Researcher: How can a nanobody grip a site that mixes exposed strand backbone, charged side chains and a partly hydrophobic helix? The target is preprotein translocase subunit SecB from Treponema.

Target: MDKKKQPGINFDNIFLKEMKFKRKPKNIGSDINLDFASNISVSDNEEKLYYELICKVSDDKKVFSLECSMMGVFSAVEGKENMSIKHFAEHNAPALMLPYIRELVTTTTIRAGLRPISFPPINIIALLKEQKENGLI

Starting nanobody: QVQLQESGGGLVQPGGSLRLSCAASGSIIISNFKGWYRQAPGKQRELVAAILSNGRTNYADSVKGRFTISRDNAKNTVYLQMNSLKPEDTAVYYCTASLGRYLPGYWGQGTQVTVSS

Backbone model:
Amino acid sequence: MDKKKQPGINFDNIFLKEMKFKRKPKNIGSDINLDFASNISVSDNEEKLYYELICKVSDDKKVFSLECSMMGVFSAVEGKENMSIKHFAEHNAPALMLPYIRELVTTTTIRAGLRPISFPPINIIALLKEQKENGLI
Amino acid sequence: QVQLQESGGGLVQPGGSLRLSCAASGSIIISNFKGWYRQAPGKQRELVAAILSNGRTNYADSVKGRFTISRDNAKNTVYLQMNSLKPEDTAVYYCTASLGRYLPGYWGQGTQVTVSS
């Protein structure tokens, strides 16, 4: 039985909720800190998921900082879901949202006249778990 | 490409001190975790000390009170000050930089520390 089909969850919307950016007129440091946090809200009937993915980026010389929060909205497809919306939030949603944050960080650093910052390949689920356990955000 | 280079290893008598340095060069490094691991002959590699981007530090029980990790952002360098060295501290010491302790990262080539009479 094939259980690896796409979950019966729609990716309804994604939008920038909040952004803070600062930079000094200096060259950035070569060591970039990258932190993520999440806030998960599921509707009472478990049909809607509101996933907030927060990203903080800064260099080790404190020349720039970027904090952004994106909100993803997902909904269960009636009678077609292969997993609970709660399981989807914990194991899938942030991976679908990561490219939007990656793009925002890259383009913002370019527009600010900095060297472009592009995320390496990231297991975002593992990273969120580790950073929550270590209190980095 | 990113390279991490350890220095400061060597031969020292018991009770002595060494300071290891880990300098990063090359491309921009994206990391939140910097650490020192060591591996003695016939043993598994173990975490010795770590410093997180928020400044928190973590030490193996066997080195608490004797070793201190620090970083100098101006020099892009992480240090391990090793005091009151014991023969049991003899190992190859590696520095690492990653997004987290259990996530893939960059590793140095290692520097030998030998503590013997």

Modeller: All structures and rankings here are computed predictions rather than measurements. Numbering is sequential along each chain, and residues are the binder's unless marked as the target's. Initially, CDR1 lies along the target's Asp31 to Asp35 strand, while CDR3 meets the helix around target Leu127.

Researcher: What happens with p.Asn32Gly and p.Lys34Tyr?

Modeller: This step ranks far worse than the start. Asn32 originally hydrogen-bonds to target Asp35 and the backbone of target Leu34, while Lys34 forms a salt bridge with target Asp31. Removing both the amide and the charge may explain why no reliable pose emerges.

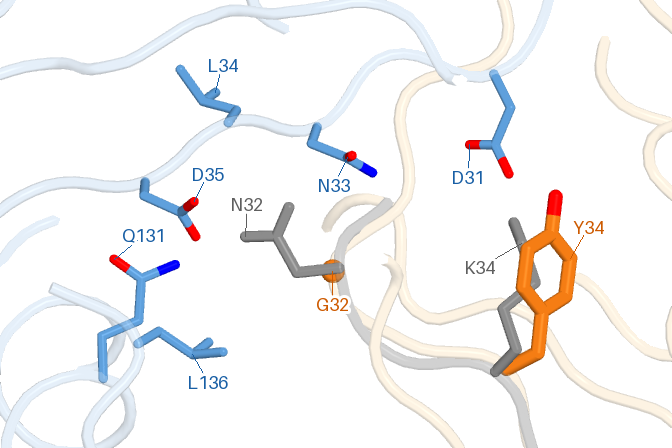
Substitutions p.Asn32Gly and p.Lys34Tyr are overlaid on the earlier pose near target Asp31, Leu34 and Asp35, with old side chains gray, new ones orange and target residues blue. Throughout, dashed lines are the polar contacts of just the one model drawn; the text counts only contacts that most of the models share.

Researcher: And p.Lys34Asn with p.Tyr102Arg?

Modeller: That also ranks far worse. The variant cannot be placed with confidence. Tyr102 only grazes target Glu130, so losing the Lys34 salt bridge seems the likelier cause.

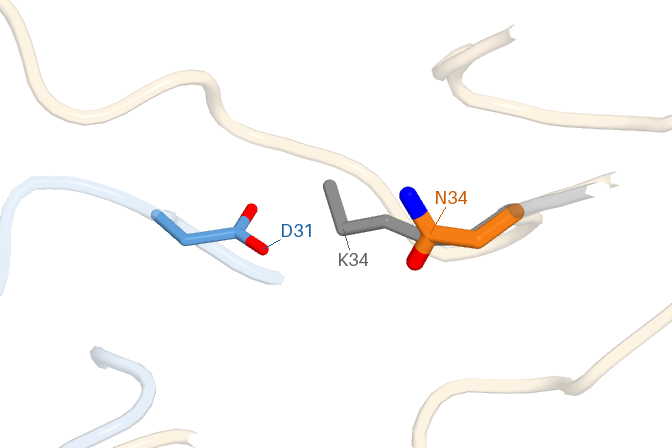
Here p.Lys34Asn is overlaid on the earlier pose beside target Asp31.

Researcher: What about p.Ser27Arg and p.Lys34Arg?

Modeller: The pair ranks worse. Ser27 has little contact to lose, just brushing target Ser30. Arginine preserves the charge at 34, yet the pose is uncertain, so lysine's shape may matter too.

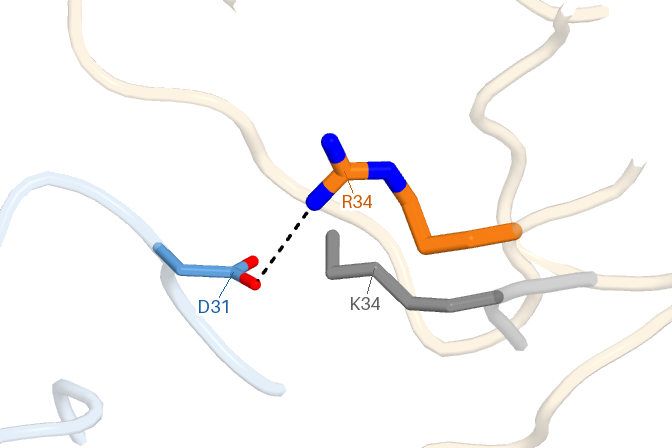
Target Asp31 appears with p.Lys34Arg.

Researcher: How do p.Ile28Asn and p.Tyr102Ser fare?

Modeller: They rank better, and this design becomes the incumbent, the base for further substitutions. Where Ile28 packs against target Ser30, Ile32 and Arg115, Asn28 makes a backbone hydrogen bond with target Ser30 and also bonds to target Arg115. Ser102 hydrogen-bonds to target Glu130 through backbone and side chain. These polar matches plausibly outweigh lost packing by Leu52 and Asn54, though neither substitution is isolated.

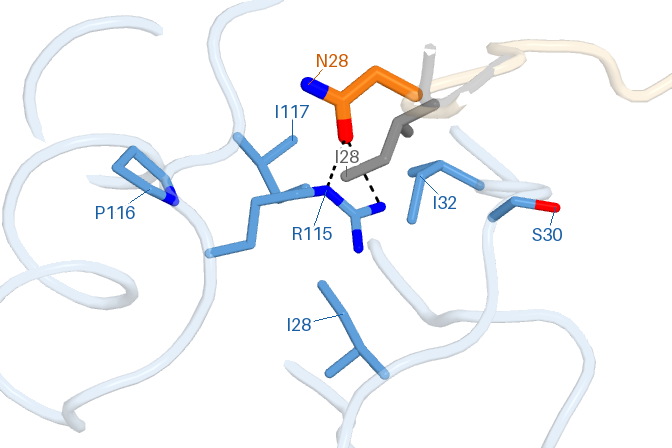
Target Ser30, Ile32 and Arg115 are drawn around p.Ile28Asn.

Researcher: What follows from p.Lys34Asp and p.Asn54Arg?

Modeller: The result ranks far worse than the incumbent. Asn54 has no stable contact to lose, whereas Asp34 would put a negative charge near target Asp31. Repulsion is plausible, but there is no dependable pose to confirm it.

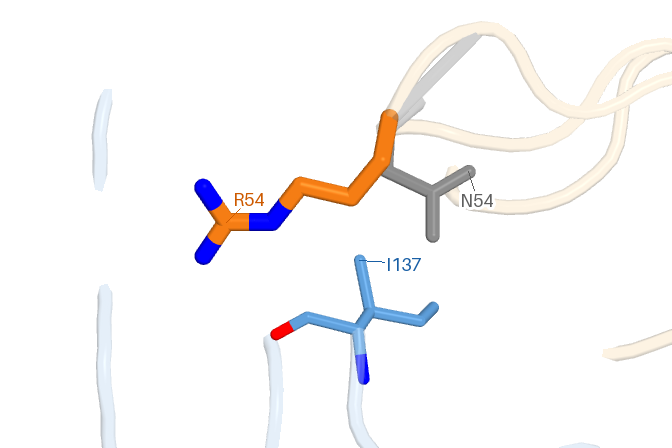
Overlaid on the earlier pose, p.Asn54Arg appears with target Ile137.

Researcher: And p.Leu99Tyr with p.Gly100Tyr?

Modeller: This step ranks far worse. In the incumbent, Leu99 nestles against target Leu34, Ile122 and Leu127, and Gly100 skims target Glu130. Two aromatic rings may be too bulky here, although the variant's placement is unresolved.

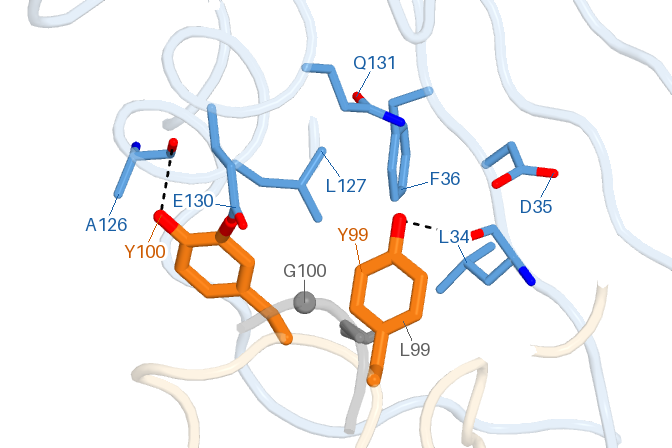
Both p.Leu99Tyr and p.Gly100Tyr appear with target Leu34, Leu127 and Glu130.

Researcher: Where do p.Ser31Lys and p.Lys34Arg land?

Modeller: They rank far worse. Both replace partners of target Asp31: the Ser31 hydrogen bond and the Lys34 salt bridge. No convincing pose results, suggesting that extra positive charge cannot stand in for that geometry.

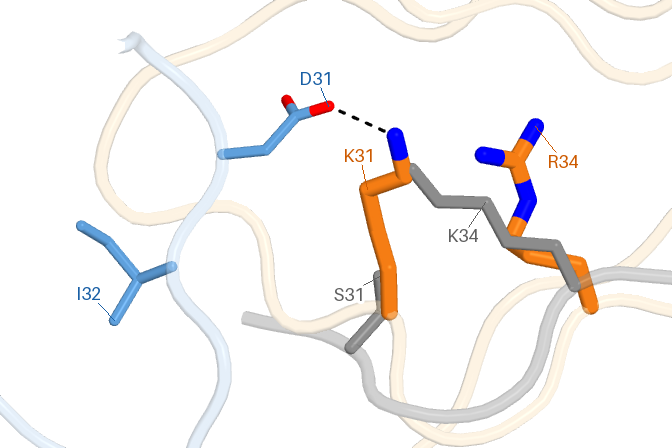
Target Asp31 and Ile32 accompany p.Ser31Lys and p.Lys34Arg.

Researcher: What of p.Asn28His and p.Arg101Val?

Modeller: That design ranks worse. His28 rests against target Ile32 but gives up the hydrogen bonds to target Ser30 and Arg115. Val101 keeps the backbone bond to target Glu130, which points toward position 28 as the cause, though Ile30 also shifts its packing from target Phe119 to target Pro120.

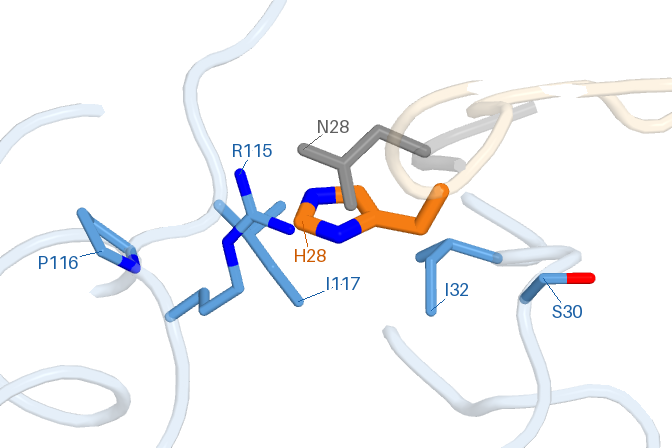
Here p.Asn28His is shown among target Ser30, Ile32 and Arg115.

Researcher: How about p.Asn32Ser with p.Leu99Asn?

Modeller: Together they rank far worse. Serine may be too short to reproduce Asn32's bonds to the strand, and Asn99 would bring a polar amide to a hydrophobic patch. Without a trustworthy pose, either could be responsible.

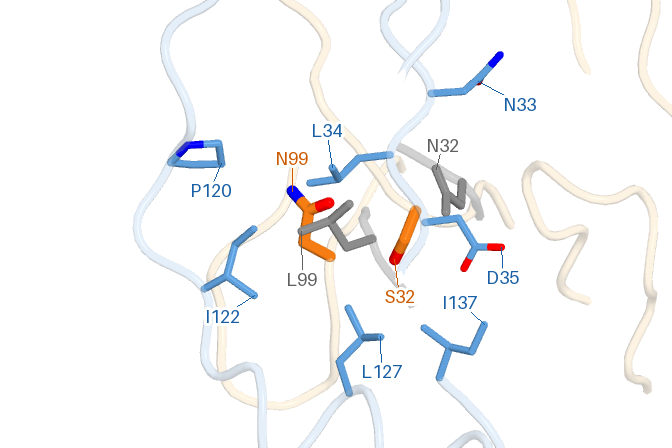
Target Leu34, Asp35, Ile122 and Leu127 appear with p.Asn32Ser and p.Leu99Asn.

Researcher: And p.Gly26Leu with p.Lys34Leu?

Modeller: Again the variant ranks far worse. Gly26 hardly reaches target Ser30, while leucine at 34 cannot form a salt bridge with target Asp31. That loss probably contributes to the uncertain pose.

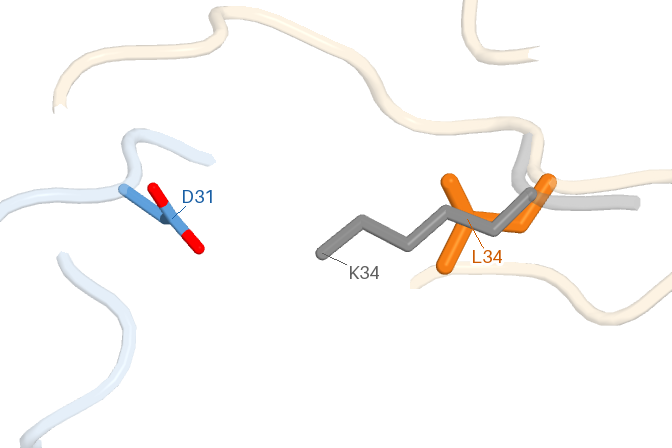
This view shows p.Lys34Leu and target Asp31.

Researcher: What do p.Ile29Arg and p.Ser98Gly do?

Modeller: They rank better, and both join the incumbent. Arg29 keeps the backbone bonds to target Ser30 and Ile32, adding packing against target Ser30 and Asp31 and a salt bridge to the latter. Ser31 and Asn32 gain packing along the strand, while Ile30 and Asn76 lose contacts. The salt bridge is an appealing explanation, but position 98, with no stable contact before or after, could help through loop shape.

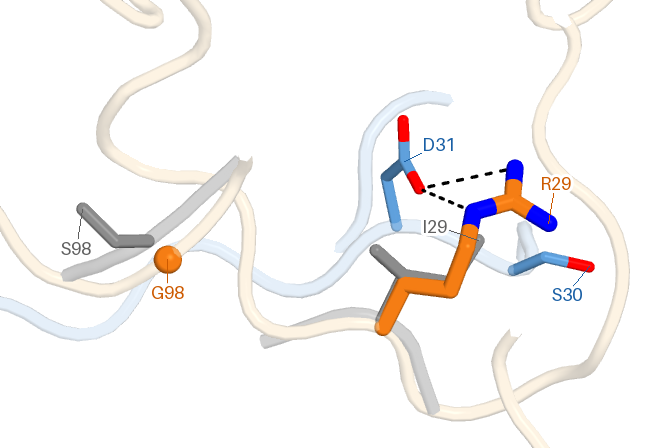
Substitutions p.Ile29Arg and p.Ser98Gly are shown with target Ser30 and Asp31.

Researcher: What happens with p.Ser31Glu and p.Leu103Ala?

Modeller: This ranks far worse. Glu31 replaces a hydrogen bond to target Asp31 with a nearby like charge, and Ala103 loses leucine's packing against target Ala126 and Leu127. Both probably hurt, despite some new packing elsewhere.

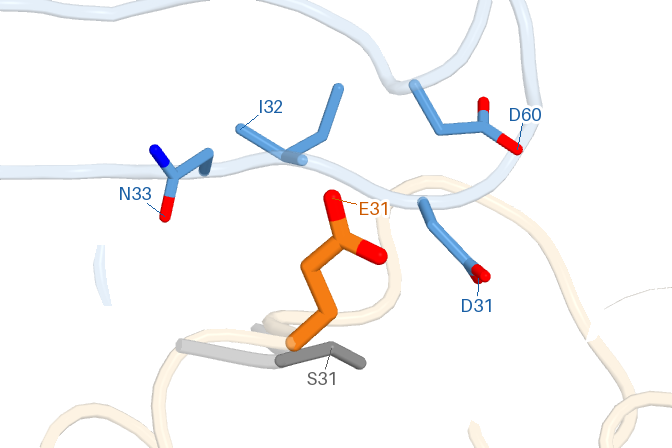
Target Asp31, Ile32 and Asn33 are drawn with p.Ser31Glu.

Researcher: And p.Ser27Arg with p.Arg56Lys?

Modeller: The ranking is about level, so the incumbent stays. Arg27 still packs against target Arg115 but brings like charges together, and position 56 only brushes target Asn134 either way. This tolerance hints that p.Lys34Arg is the liability in the earlier pairing with p.Ser27Arg, although the background differs.

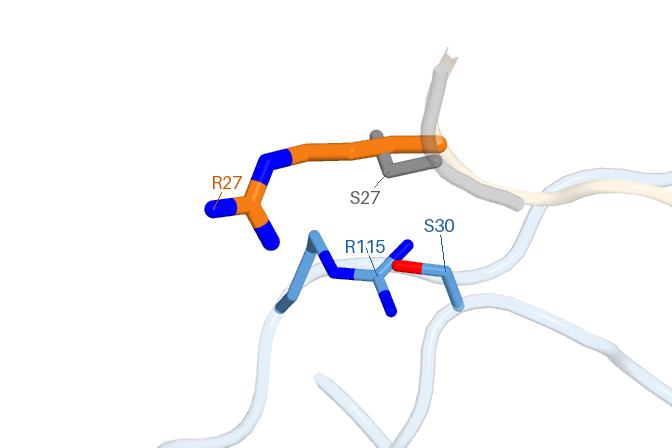
Here p.Ser27Arg appears with target Ser30 and Arg115.

Researcher: How do p.Arg29Tyr and p.Ser102Phe compare?

Modeller: They rank far worse. Tyr29 preserves the backbone bonds and packing but lacks the salt bridge, while Phe102 loses serine's hydrogen bonds to target Glu130. These rings seem poor replacements for polar contacts with the target's carboxylates.

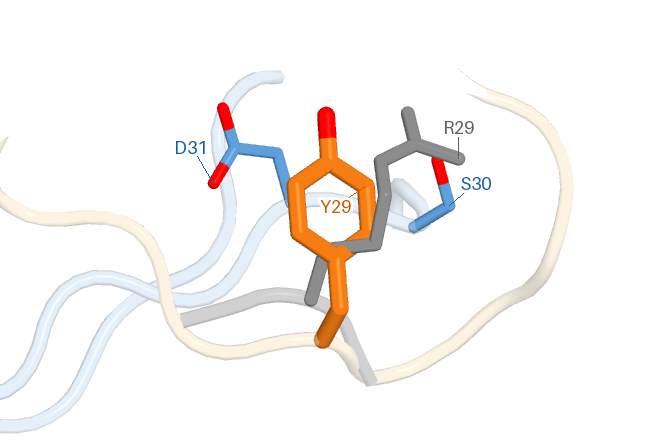
Target Ser30 and Asp31 accompany p.Arg29Tyr.

Researcher: What about p.Arg29Asn and p.Leu99Met?

Modeller: That step ranks far worse too. Asn29 offers target Asp31 a hydrogen bond in place of the salt bridge, and Ser31 loses its own bond to that residue. Met99 touches target Leu34 but no longer target Ile122 or Leu127, suggesting that shape matters alongside hydrophobicity.

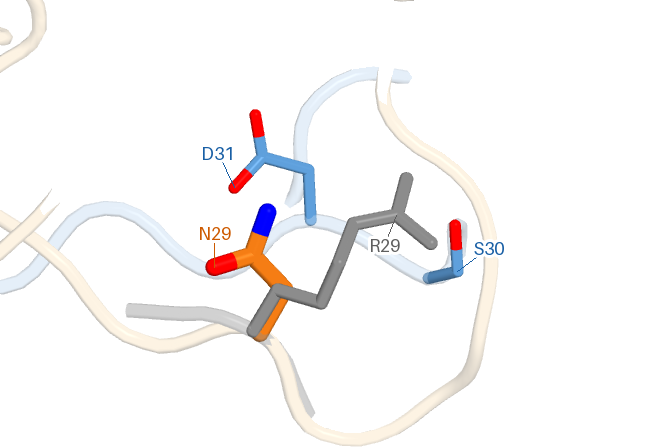
This view shows p.Arg29Asn with target Ser30 and Asp31.

Researcher: And p.Ser31Arg with p.Arg56Leu?

Modeller: The combination ranks worse. Arg31 trades serine's hydrogen bond for a salt bridge with target Asp31, and Leu56 loses only a glancing contact with target Asn134. The contacts do not readily explain the decline.

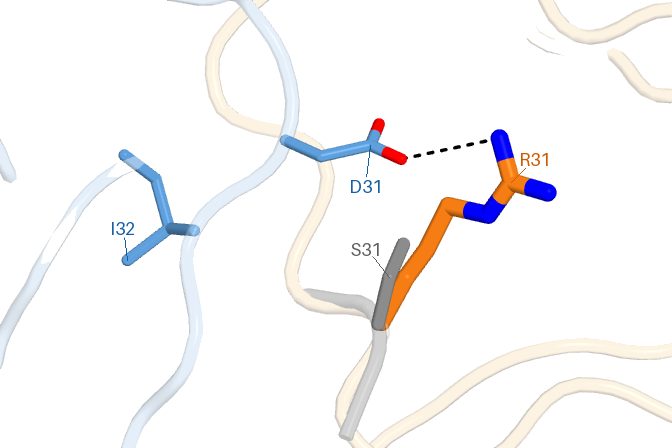
Target Asp31 and Ile32 appear with p.Ser31Arg.

Researcher: What comes of p.Ser102Lys and p.Leu103Phe?

Modeller: This pair ranks better and is carried forward. Lys102 loses the side-chain bond to target Glu130 but keeps the backbone one. Phe103 retains packing against target Ala126 and Leu127 and extends it to target Glu130. Meanwhile, Ser27 takes over from Asn28 in hydrogen-bonding to target Arg115. Broader coverage of the helix may explain the gain, though the two substitutions cannot be separated.

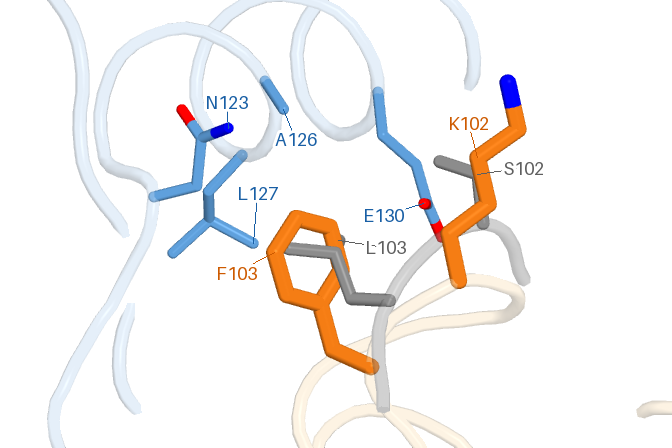
Substitutions p.Leu103Phe and p.Ser102Lys are shown with target Ala126, Leu127 and Glu130.

Researcher: How about p.Arg56Ser and p.Arg101Tyr?

Modeller: They rank about the same, leaving the incumbent in place. Ser56 sheds marginal contacts. Tyr101 keeps the backbone bond to target Glu130 and adds packing there, while Asn32 loses a hydrogen bond to target Asn33. These effects may be small or may cancel.

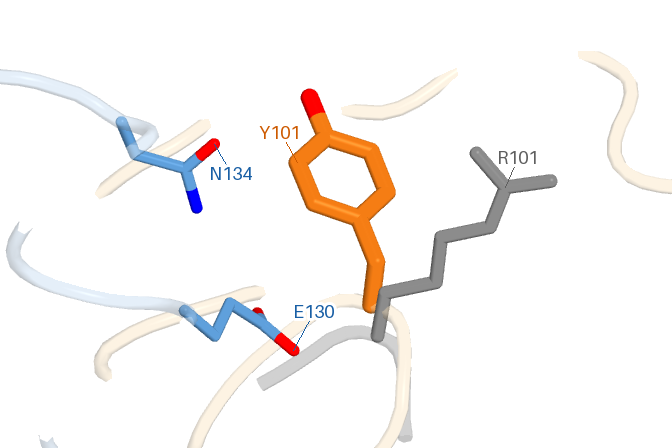
Target Glu130 and Asn134 are drawn with p.Arg101Tyr.

Researcher: Which design leads overall?

Modeller: The one carrying p.Ile28Asn, p.Ile29Arg, p.Ser98Gly, p.Tyr102Lys and p.Leu103Phe relative to the start. It ranks far better than the starting nanobody, with moderate confidence in its predicted interface.

Final nanobody: QVQLQESGGGLVQPGGSLRLSCAASGSNRISNFKGWYRQAPGKQRELVAAILSNGRTNYADSVKGRFTISRDNAKNTVYLQMNSLKPEDTAVYYCTAGLGRKFPGYWGQGTQVTVSS

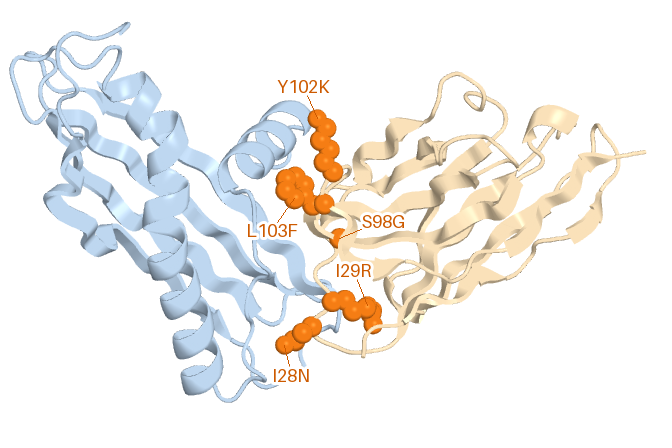
The whole final complex shows the target in pale blue and the binder in pale orange, with side chains that differ from the start as orange spheres.

Researcher: What does this target want from a binder?

Modeller: The predictions favor a CDR1 that pairs its backbone with target Ser30 and Ile32 and surrounds target Asp31 with Arg29, a small polar Ser31 and Lys34. Asn28 and Asn32 add hydrogen bonds at either end. In CDR3, they favor Leu99 on the hydrophobic patch and a large nonpolar side chain, such as phenylalanine, at 103. Positions 101 and 102 hold target Glu130 through their backbones and allow some variety.

Since the substitutions come in pairs, individual preferences remain inferences. Still, the predictions argue against replacing Lys34, even with arginine, removing the charge at 29 or shortening Asn32. They also disfavor long charged residues at 31, aromatic rings at 102, alanine at 103, and bulkier, polar or more flexible replacements for Leu99.